The target was a catechol 2,3-dioxygenase-like enzyme of the lactoylglutathione lyase family, from Pseudomonadota.

Target sequence: MLKSLRFGSNDVAKSRAFYDATFAALGVGPSTAPAEYPLILYTLPGGTRFLCGPARDGEVATHANGGTVIFEAPSQEAVTSWHAAGLANGGSDEGAPEPKPQARGAFGAYLRDPDGNKIAAYHGLGMD

Starting minibinder sequence: SGNYTPEELAEIRFLAILIRHYGPRDAAEALGIPPPEDANDPEALGKEILRRMKEKGLDFEEYFLLLHDYAKANQ

Here is the predicted structure of the unmutated complex.
């Protein structure tokens, strides 16, 4: 069971705008960290925490080469809304919302967040 | 003001943000510190919290999460 995920950010205000909007499309409430605080925090379904803030080593934050995190979406519409929200809020496109052959036809989309972290949202992942 | 490094001064200011948001009681009690009688100075409490964090070997992010959980349990 995954308890926590943490990404690096080079501009926490941009990350907050991106994740508030994209998580809202998935039915997740806004960051519960104070707006002036240099860390954002979301509680995901099942109690898993998602955190984003400056790299803990004090260096420029980078994304993991080959790392991808997949969020579960409650519907195909939520996947589409999630993808649109990310593009509108400083993310970049890594795969349009559609059935994905690599996921046995599950409906998914891919983004990079403002710091290049690769993420996806899928509906129906692991269903036949 | 004391003999704090620039990094420690920044941490004290961020701790003051947490204290204003969560309240001085929860901020102190999350570390087992009695709340100070004068809760009007978040930076003064922030200095005390920073000292206790160093004693316990907690970093800034660990304290934030501990405080967040403490405050949520008190709702």
């Amino acid at each position: 069971m995954l308890k926590s995920l943490r990404f690096g950010s080079n501009d926490v205000a941009k990350s907050r705008a991106f994740y508030d909007a994209t998580f809202a499309a998935l039915g997740v409430g806004p960051s519960t960290a104070p707006a002036e605080y240099p860390l954002i925090l979301y509680t995901l379904p099942g109690g898993t925490r998602f955190l984003c803030g400056p790299a803990r080593d004090g260096e420029v934050a980078t994304h993991a080469n080959g790392g991808t995190v997949i969020f579960e979406a409650p519907s195909q519409e939520a996947v589409t809304s999630w993808h649109a929200a990310g593009l509108a809020n400083g993310g970049s496109d890594e795969g349009a919302p559609e059935p994905k052959p690599q996921a046995r036809g599950a409906f998914g989309a891919y983004l990079r967040d403002p710091d290049g972290n690769k993420i996806a949202a899928y509906h129906g992942l692991g269903m036949d | 003001s004391g003999n704090y490094t620039p990094e420690e001064l920044a941490e004290i200011r961020f701790l003051a943000i947490l204290i204003r948001h969560y309240g001085p009681r929860d901020a102190a009690e999350a570390l087992g510190i009695p709340p100070p009688e004068d809760a009007n100075d978040p930076e003064a409490l922030g200095k005390e919290i920073l000292r206790r964090m160093k004693e316990k070997g907690l970093d800034f992010e660990e304290y934030f999460l501990l405080l967040h959980d403490y405050a949520k349990a008190n709702q």

All structures were computed, and each statement about binding is a prediction from the modelled interface rather than a measurement.

Step 1 introduced E61I into helix 4 of the binder and gave a predicted loss of affinity. Glu61 had formed a salt bridge with the target's Arg6 and rested against its Leu39 and Arg56. With isoleucine, the binder could not be placed reliably on the target, possibly because a hydrocarbon side chain offered no countercharge to the arginines. The starting design remained the template.

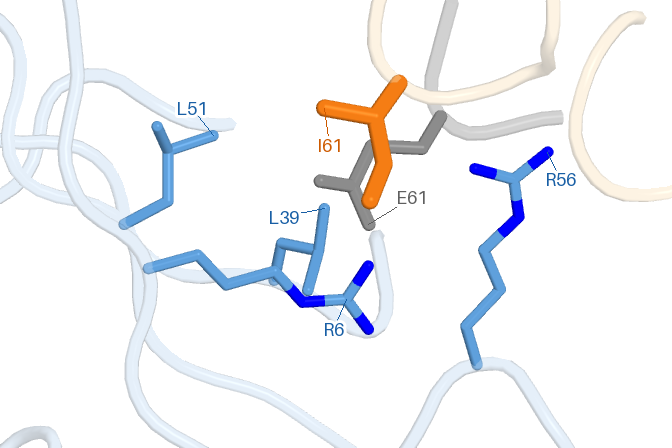
E61I is shown with target Arg6, Leu39, Leu51 and Arg56, with the old side chain in gray, the new one in orange and target residues in blue. Only one of the repeated predictions is pictured each time, with dashes for its possible hydrogen bonds; only those that persist from model to model count as bonds in the text.

Step 2 combined N14 and position 61 substitutions, F14N in helix 1 and E61D in helix 4, and the variant was expected to be a much stronger binder. Asn14 lay against target Tyr37 and Pro38, as phenylalanine had. Asp61 gave up the contact with target Leu39 but formed salt bridges with both Arg6 and Arg56, and binder His68 gained a hydrogen bond to target Thr32. The shorter acid may have held its charge in a better place between the arginines, although neither mutation was tested alone. This variant became the template.

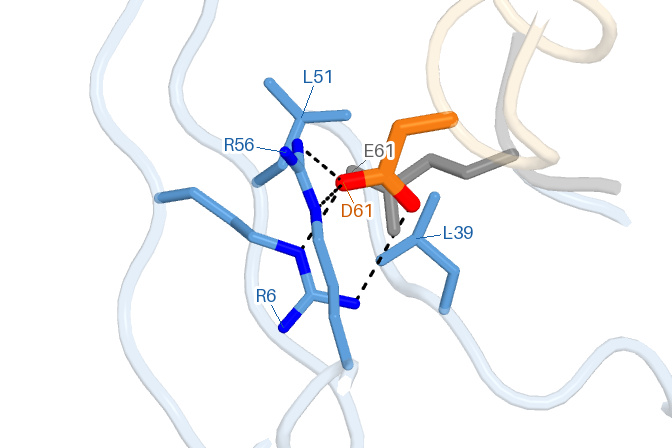
E61D is shown beside target Arg6, Leu39, Leu51 and Arg56.

With L18W in helix 1, step 3 made the modelled interface deteriorate sharply. Leu18 had touched Pro34 and Tyr37 in a target loop, whereas tryptophan reached only Tyr37. Some contacts appeared along helix 4, but binder Asn14, Asp61 and Phe64 lost their packing against target Pro38, Arg56 and Tyr37, respectively. The spread of these changes suggested that the bulky indole had shifted the way the binder sat on the loop. Leu18 was retained.

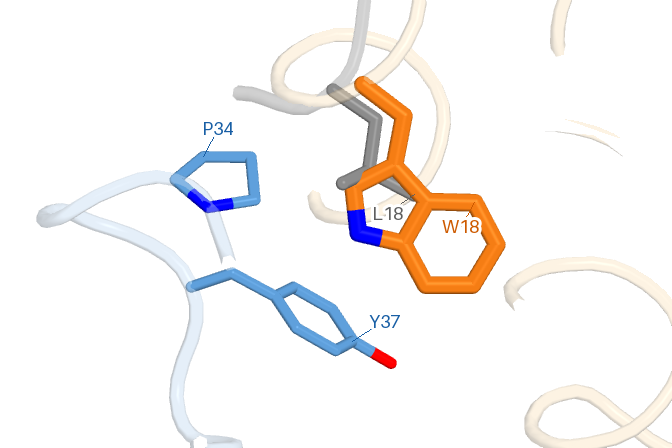
L18W appears with target Pro34 and Tyr37.

Step 4 paired N14V with D61Y, for a large predicted loss. In the template, Asn14 lay on target Tyr37 and Pro38, and Asp61 paired with target Arg6 and Arg56. The variant yielded no dependable model of the complex, so its contacts were unknown. Exchanging a small acid for a large neutral ring beside the arginines was a plausible cause, but a contribution from valine could not be excluded. Neither mutation was kept.

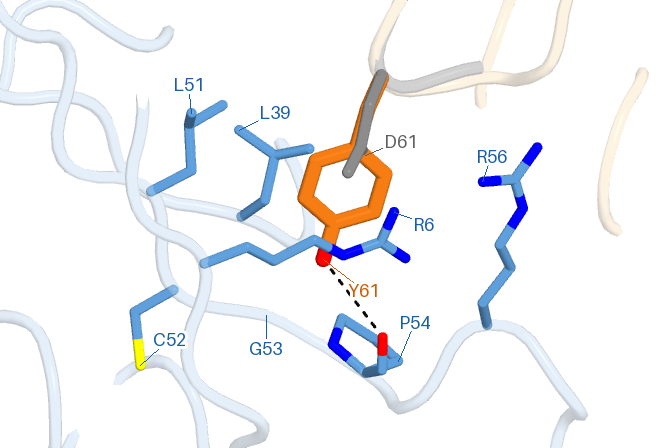
D61Y is drawn among target residues including Arg6, Leu39, Leu51 and Arg56.

In step 5, F64T and L65I were made together in helix 4, and predicted affinity stayed about the same. Phe64 had covered a largely hydrophobic target patch of Ala33, Pro34, Tyr37, Leu39 and Leu41. Threonine touched only Tyr37 but also hydrogen-bonded to it, while Ile65 kept target Leu51 and exchanged Leu41 for Arg49. Among other adjustments, binder Tyr22 left target Pro34 and formed a hydrogen bond to the backbone of Thr32. The new polar contacts may have offset the lost aromatic packing. The template was unchanged.

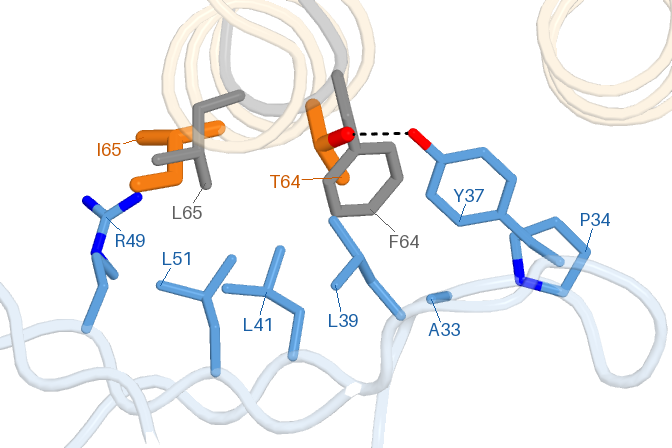
F64T and L65I are shown with target Ala33, Pro34, Tyr37, Leu39, Leu41, Arg49 and Leu51.

The mutation in step 6, F60M in helix 4, was expected to enhance affinity. Phe60 had only grazed target Tyr37 in the template, whereas methionine settled against the ring. Binder His68 also came to pack against target Thr32, its hydrogen-bond partner. A flexible, unbranched side chain probably adapted to the tyrosine more easily than a rigid phenyl group, while remaining hydrophobic. The new template carried F60M along with F14N and E61D.

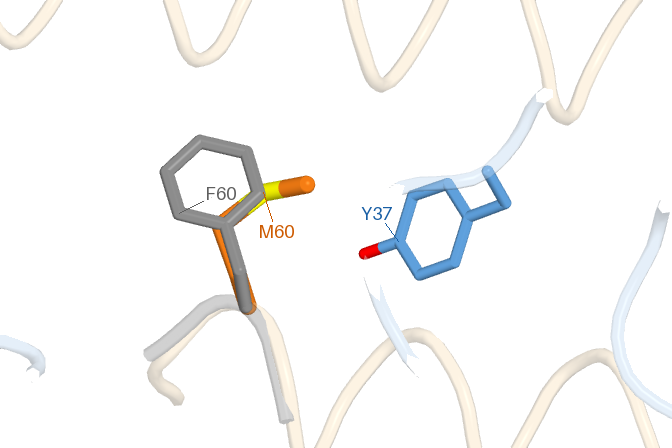
F60M is shown next to target Tyr37.

Step 7 tested L18K, which was expected to make a much weaker binder. Leu18 had rested on target Tyr37, and no reliable bound arrangement emerged with lysine in its place. A charged amine is costly to remove from water without a partner, which may explain why it suited this nonpolar contact poorly. Together with the tryptophan variant, the result suggested that both size and polarity mattered at position 18. The mutation was discarded.

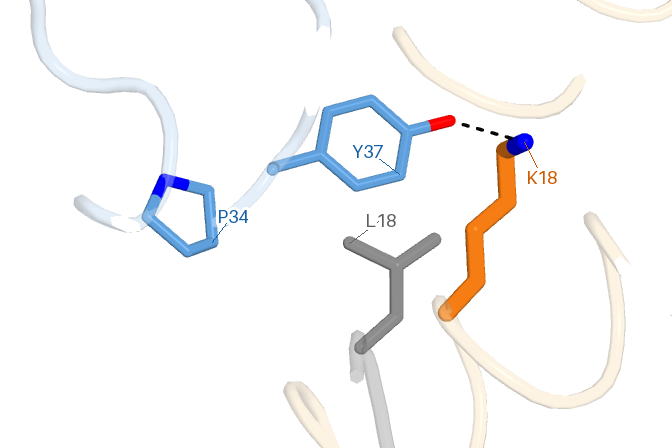
L18K is drawn with target Pro34 and Tyr37.

Y22M in helix 1 and F64W in helix 4 made up step 8, and they brought a large predicted loss. Tyr22 had lain against target Pro34, and Phe64 against the same proline and the neighbouring hydrophobic patch. The variant's position on the target was too uncertain for its contacts to be read. Tryptophan may have been too large for the patch, but its effect could not be separated from the removal of the Tyr22 ring. The template stayed as it was.

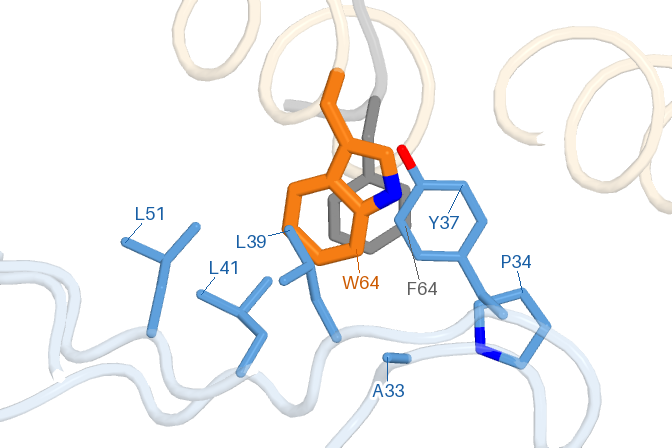
F64W appears with target Ala33, Pro34, Tyr37, Leu39, Leu41 and Leu51.

Step 9 introduced D61S and F64H, a combination expected to reduce affinity greatly. Serine removed the charge that had faced target Arg6 and Arg56, and histidine put a more polar ring where Phe64 had met the patch around target Leu39 and Leu41. No trustworthy model of the complex resulted. Either change could have been responsible, although step 5 had shown that a polar residue at position 64 was not always costly. Both mutations were dropped.

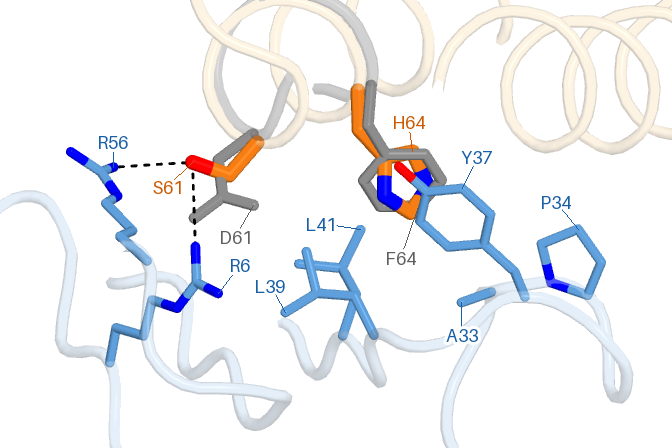
D61S and F64H are shown with target Arg6, Ala33, Pro34, Tyr37, Leu39, Leu41 and Arg56.

Step 10 joined D59N, in the loop before helix 4, with L65I, and no appreciable change in affinity was predicted. The salt bridge from Asp59 to target Arg56 gave way to a marginal contact, and Ile65 again traded target Leu41 for Arg49. Binder Asp61 gained a contact with target Leu51, while Met60 lost its packing on target Tyr37. The charge at position 59 seemed dispensable in this pairing, perhaps because Asp61 still engaged Arg56. The existing template was kept.

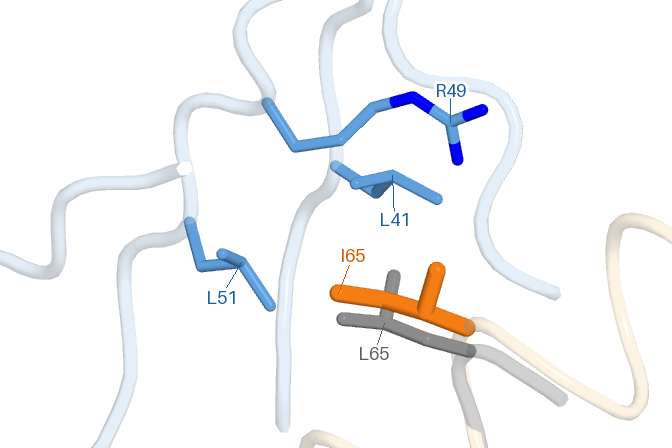
L65I is drawn beside target Leu41, Arg49 and Leu51.

When D61L was made alone in step 11, the modelled interface deteriorated markedly. Leucine still touched target Arg56, but the salt bridges to Arg6 and Arg56 were gone, and binder Leu65 lost contact with target Leu51. Because leucine resembles aspartate in length and branching, the comparison pointed to the carboxylate as the feature that this basic site required. Asp61 stayed in the template.

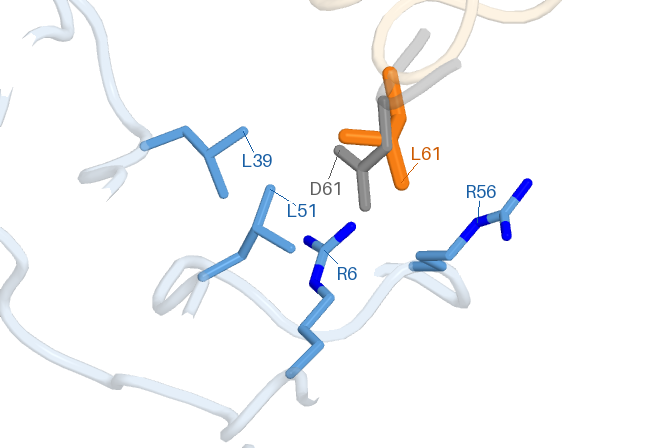
D61L is shown with target Arg6, Leu39, Leu51 and Arg56.

Step 12 examined F64Y, and the predicted loss was large. Tyrosine touched the same target residues as phenylalanine: Ala33, Pro34, Tyr37, Leu39 and Leu41. Elsewhere, binder His68 lost its packing against target Thr32, and Asp61 gained a contact with target Leu51. These small differences did not explain the size of the loss. The added hydroxyl may have been crowded or buried without a partner, unlike that of the shorter Thr64, which had found a hydrogen bond. Phe64 was retained.

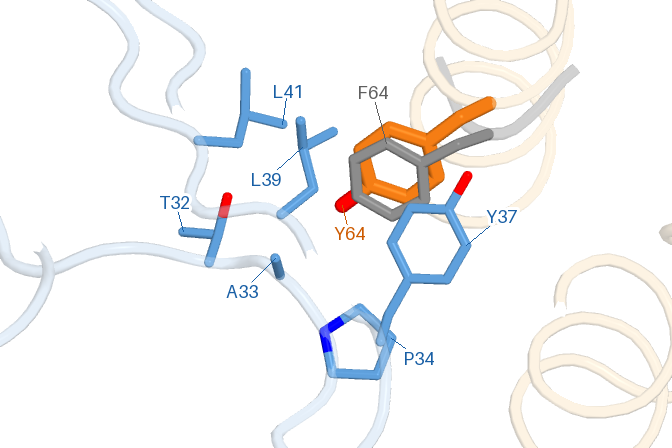
F64Y appears with target Thr32, Ala33, Pro34, Tyr37, Leu39 and Leu41.

The Y22W variant of step 13 was expected to bind about as well as the template. Tryptophan lay against target Pro34 as tyrosine had, consistent with the general tendency of aromatic rings to stack on proline. Binder Met60 lost its contact with target Tyr37, and Phe64 its contact with Pro34, at no clear net cost. The larger ring appeared to be tolerated, but it was not carried forward.

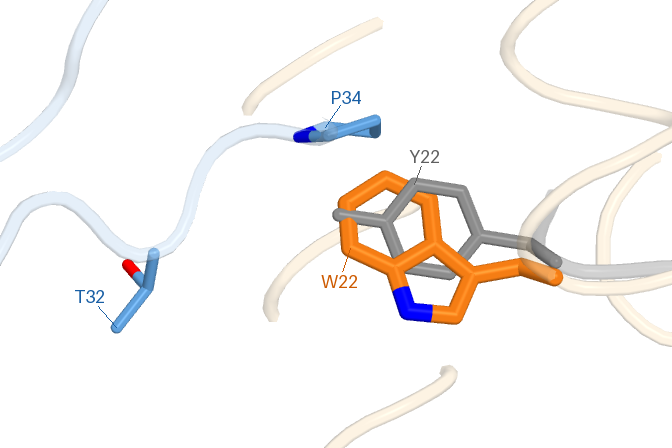
Y22W is shown beside target Thr32 and Pro34.

Step 14 combined L18Y with D61N and was expected to reduce affinity severely. Leu18 had contacted target Tyr37 and Asp61 had bridged target Arg6 and Arg56, but the variant could not be positioned with any certainty. Tyrosine added bulk where tryptophan had fared poorly, and asparagine kept the shape of aspartate without its charge. Both were plausible liabilities, and their shares remained unresolved. The template was left unchanged.

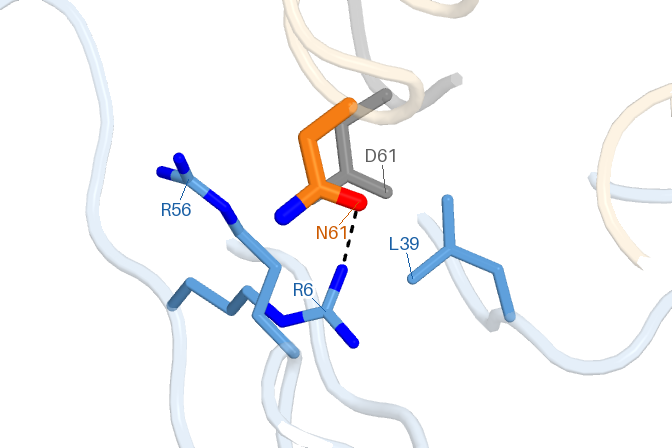
D61N is drawn with target Arg6, Leu39 and Arg56.

In step 15, N14M and H68Q together produced a predicted loss. Met14 preserved the contacts with target Tyr37 and Pro38. Gln68, in helix 4, kept a hydrogen bond to target Thr32 and added one to Arg49, but it lacked the packing that histidine had made against Thr32 and Leu41. Binder Tyr22 and Asp61 also lost packing on target Pro34 and Arg56, respectively. The extra hydrogen bond apparently did not compensate, although the loss could not be assigned to either mutation. Neither was adopted.

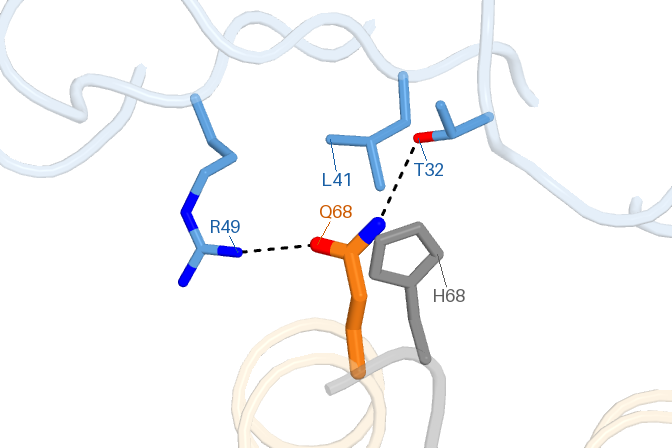
H68Q is shown with target Thr32, Leu41 and Arg49.

Step 16 placed I17E in helix 1, and the result was expected to be a weaker binder. Ile17 had lain against target Glu36 and Tyr37, whereas glutamate touched only Glu36. The mutation thus removed a nonpolar contact with the tyrosine and brought like charges together, either of which could account for the outcome. Ile17 was retained.

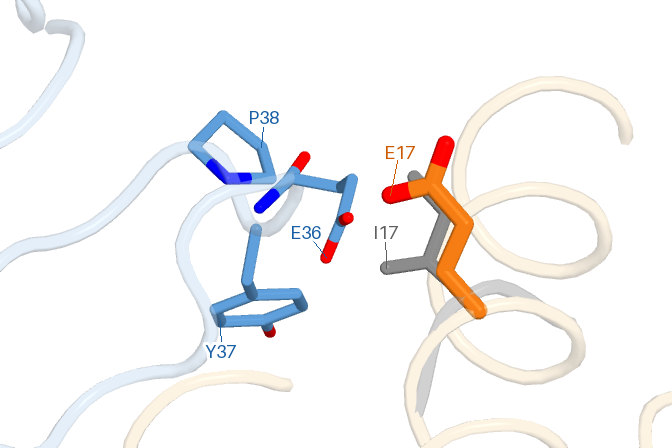
I17E appears with target Glu36, Tyr37 and Pro38.

The best design overall was the template from step 6, carrying F14N, F60M and E61D. It was expected to be a much stronger binder than the starting design, and its interface was modelled with confidence.

Final minibinder sequence: SGNYTPEELAEIRNLAILIRHYGPRDAAEALGIPPPEDANDPEALGKEILRRMKEKGLDMDEYFLLLHDYAKANQ

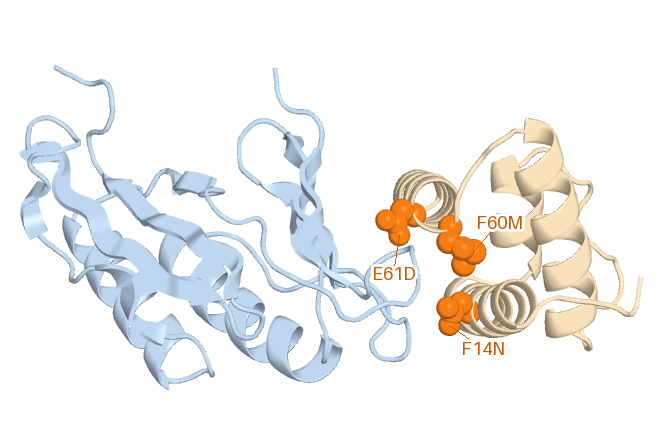
The whole final complex is shown with the target in pale blue, the binder in pale orange and the side chains changed by F14N, F60M and E61D as orange spheres.

Overall, the predictions favored a binder that matched the target's arginines with acids and covered its loop around Pro34 and Tyr37 with well-fitted, mostly nonpolar side chains. Binder position 61 needed an acid facing target Arg6 and Arg56, with aspartate in the best design, and every variant with a neutral residue there fared worse. Around target Tyr37, the favored binder residues were isoleucine at 17, leucine at 18 and a flexible methionine at 60. Phenylalanine at 64 suited the hydrophobic patch extending to target Leu39 and Leu41, although threonine was tolerated alongside L65I. Binder Asn14 and His68 belonged to the best design but were never varied alone, while His21 against target Pro34 and the Asp69 salt bridge to target Arg49 went untested. Binder positions 22, 59 and 65 accepted conservative changes. The changes that the predictions advised against were removing the charge at 61, placing a bulky or charged residue at 18, enlarging the ring at 64, and setting an acid at 17 beside target Glu36.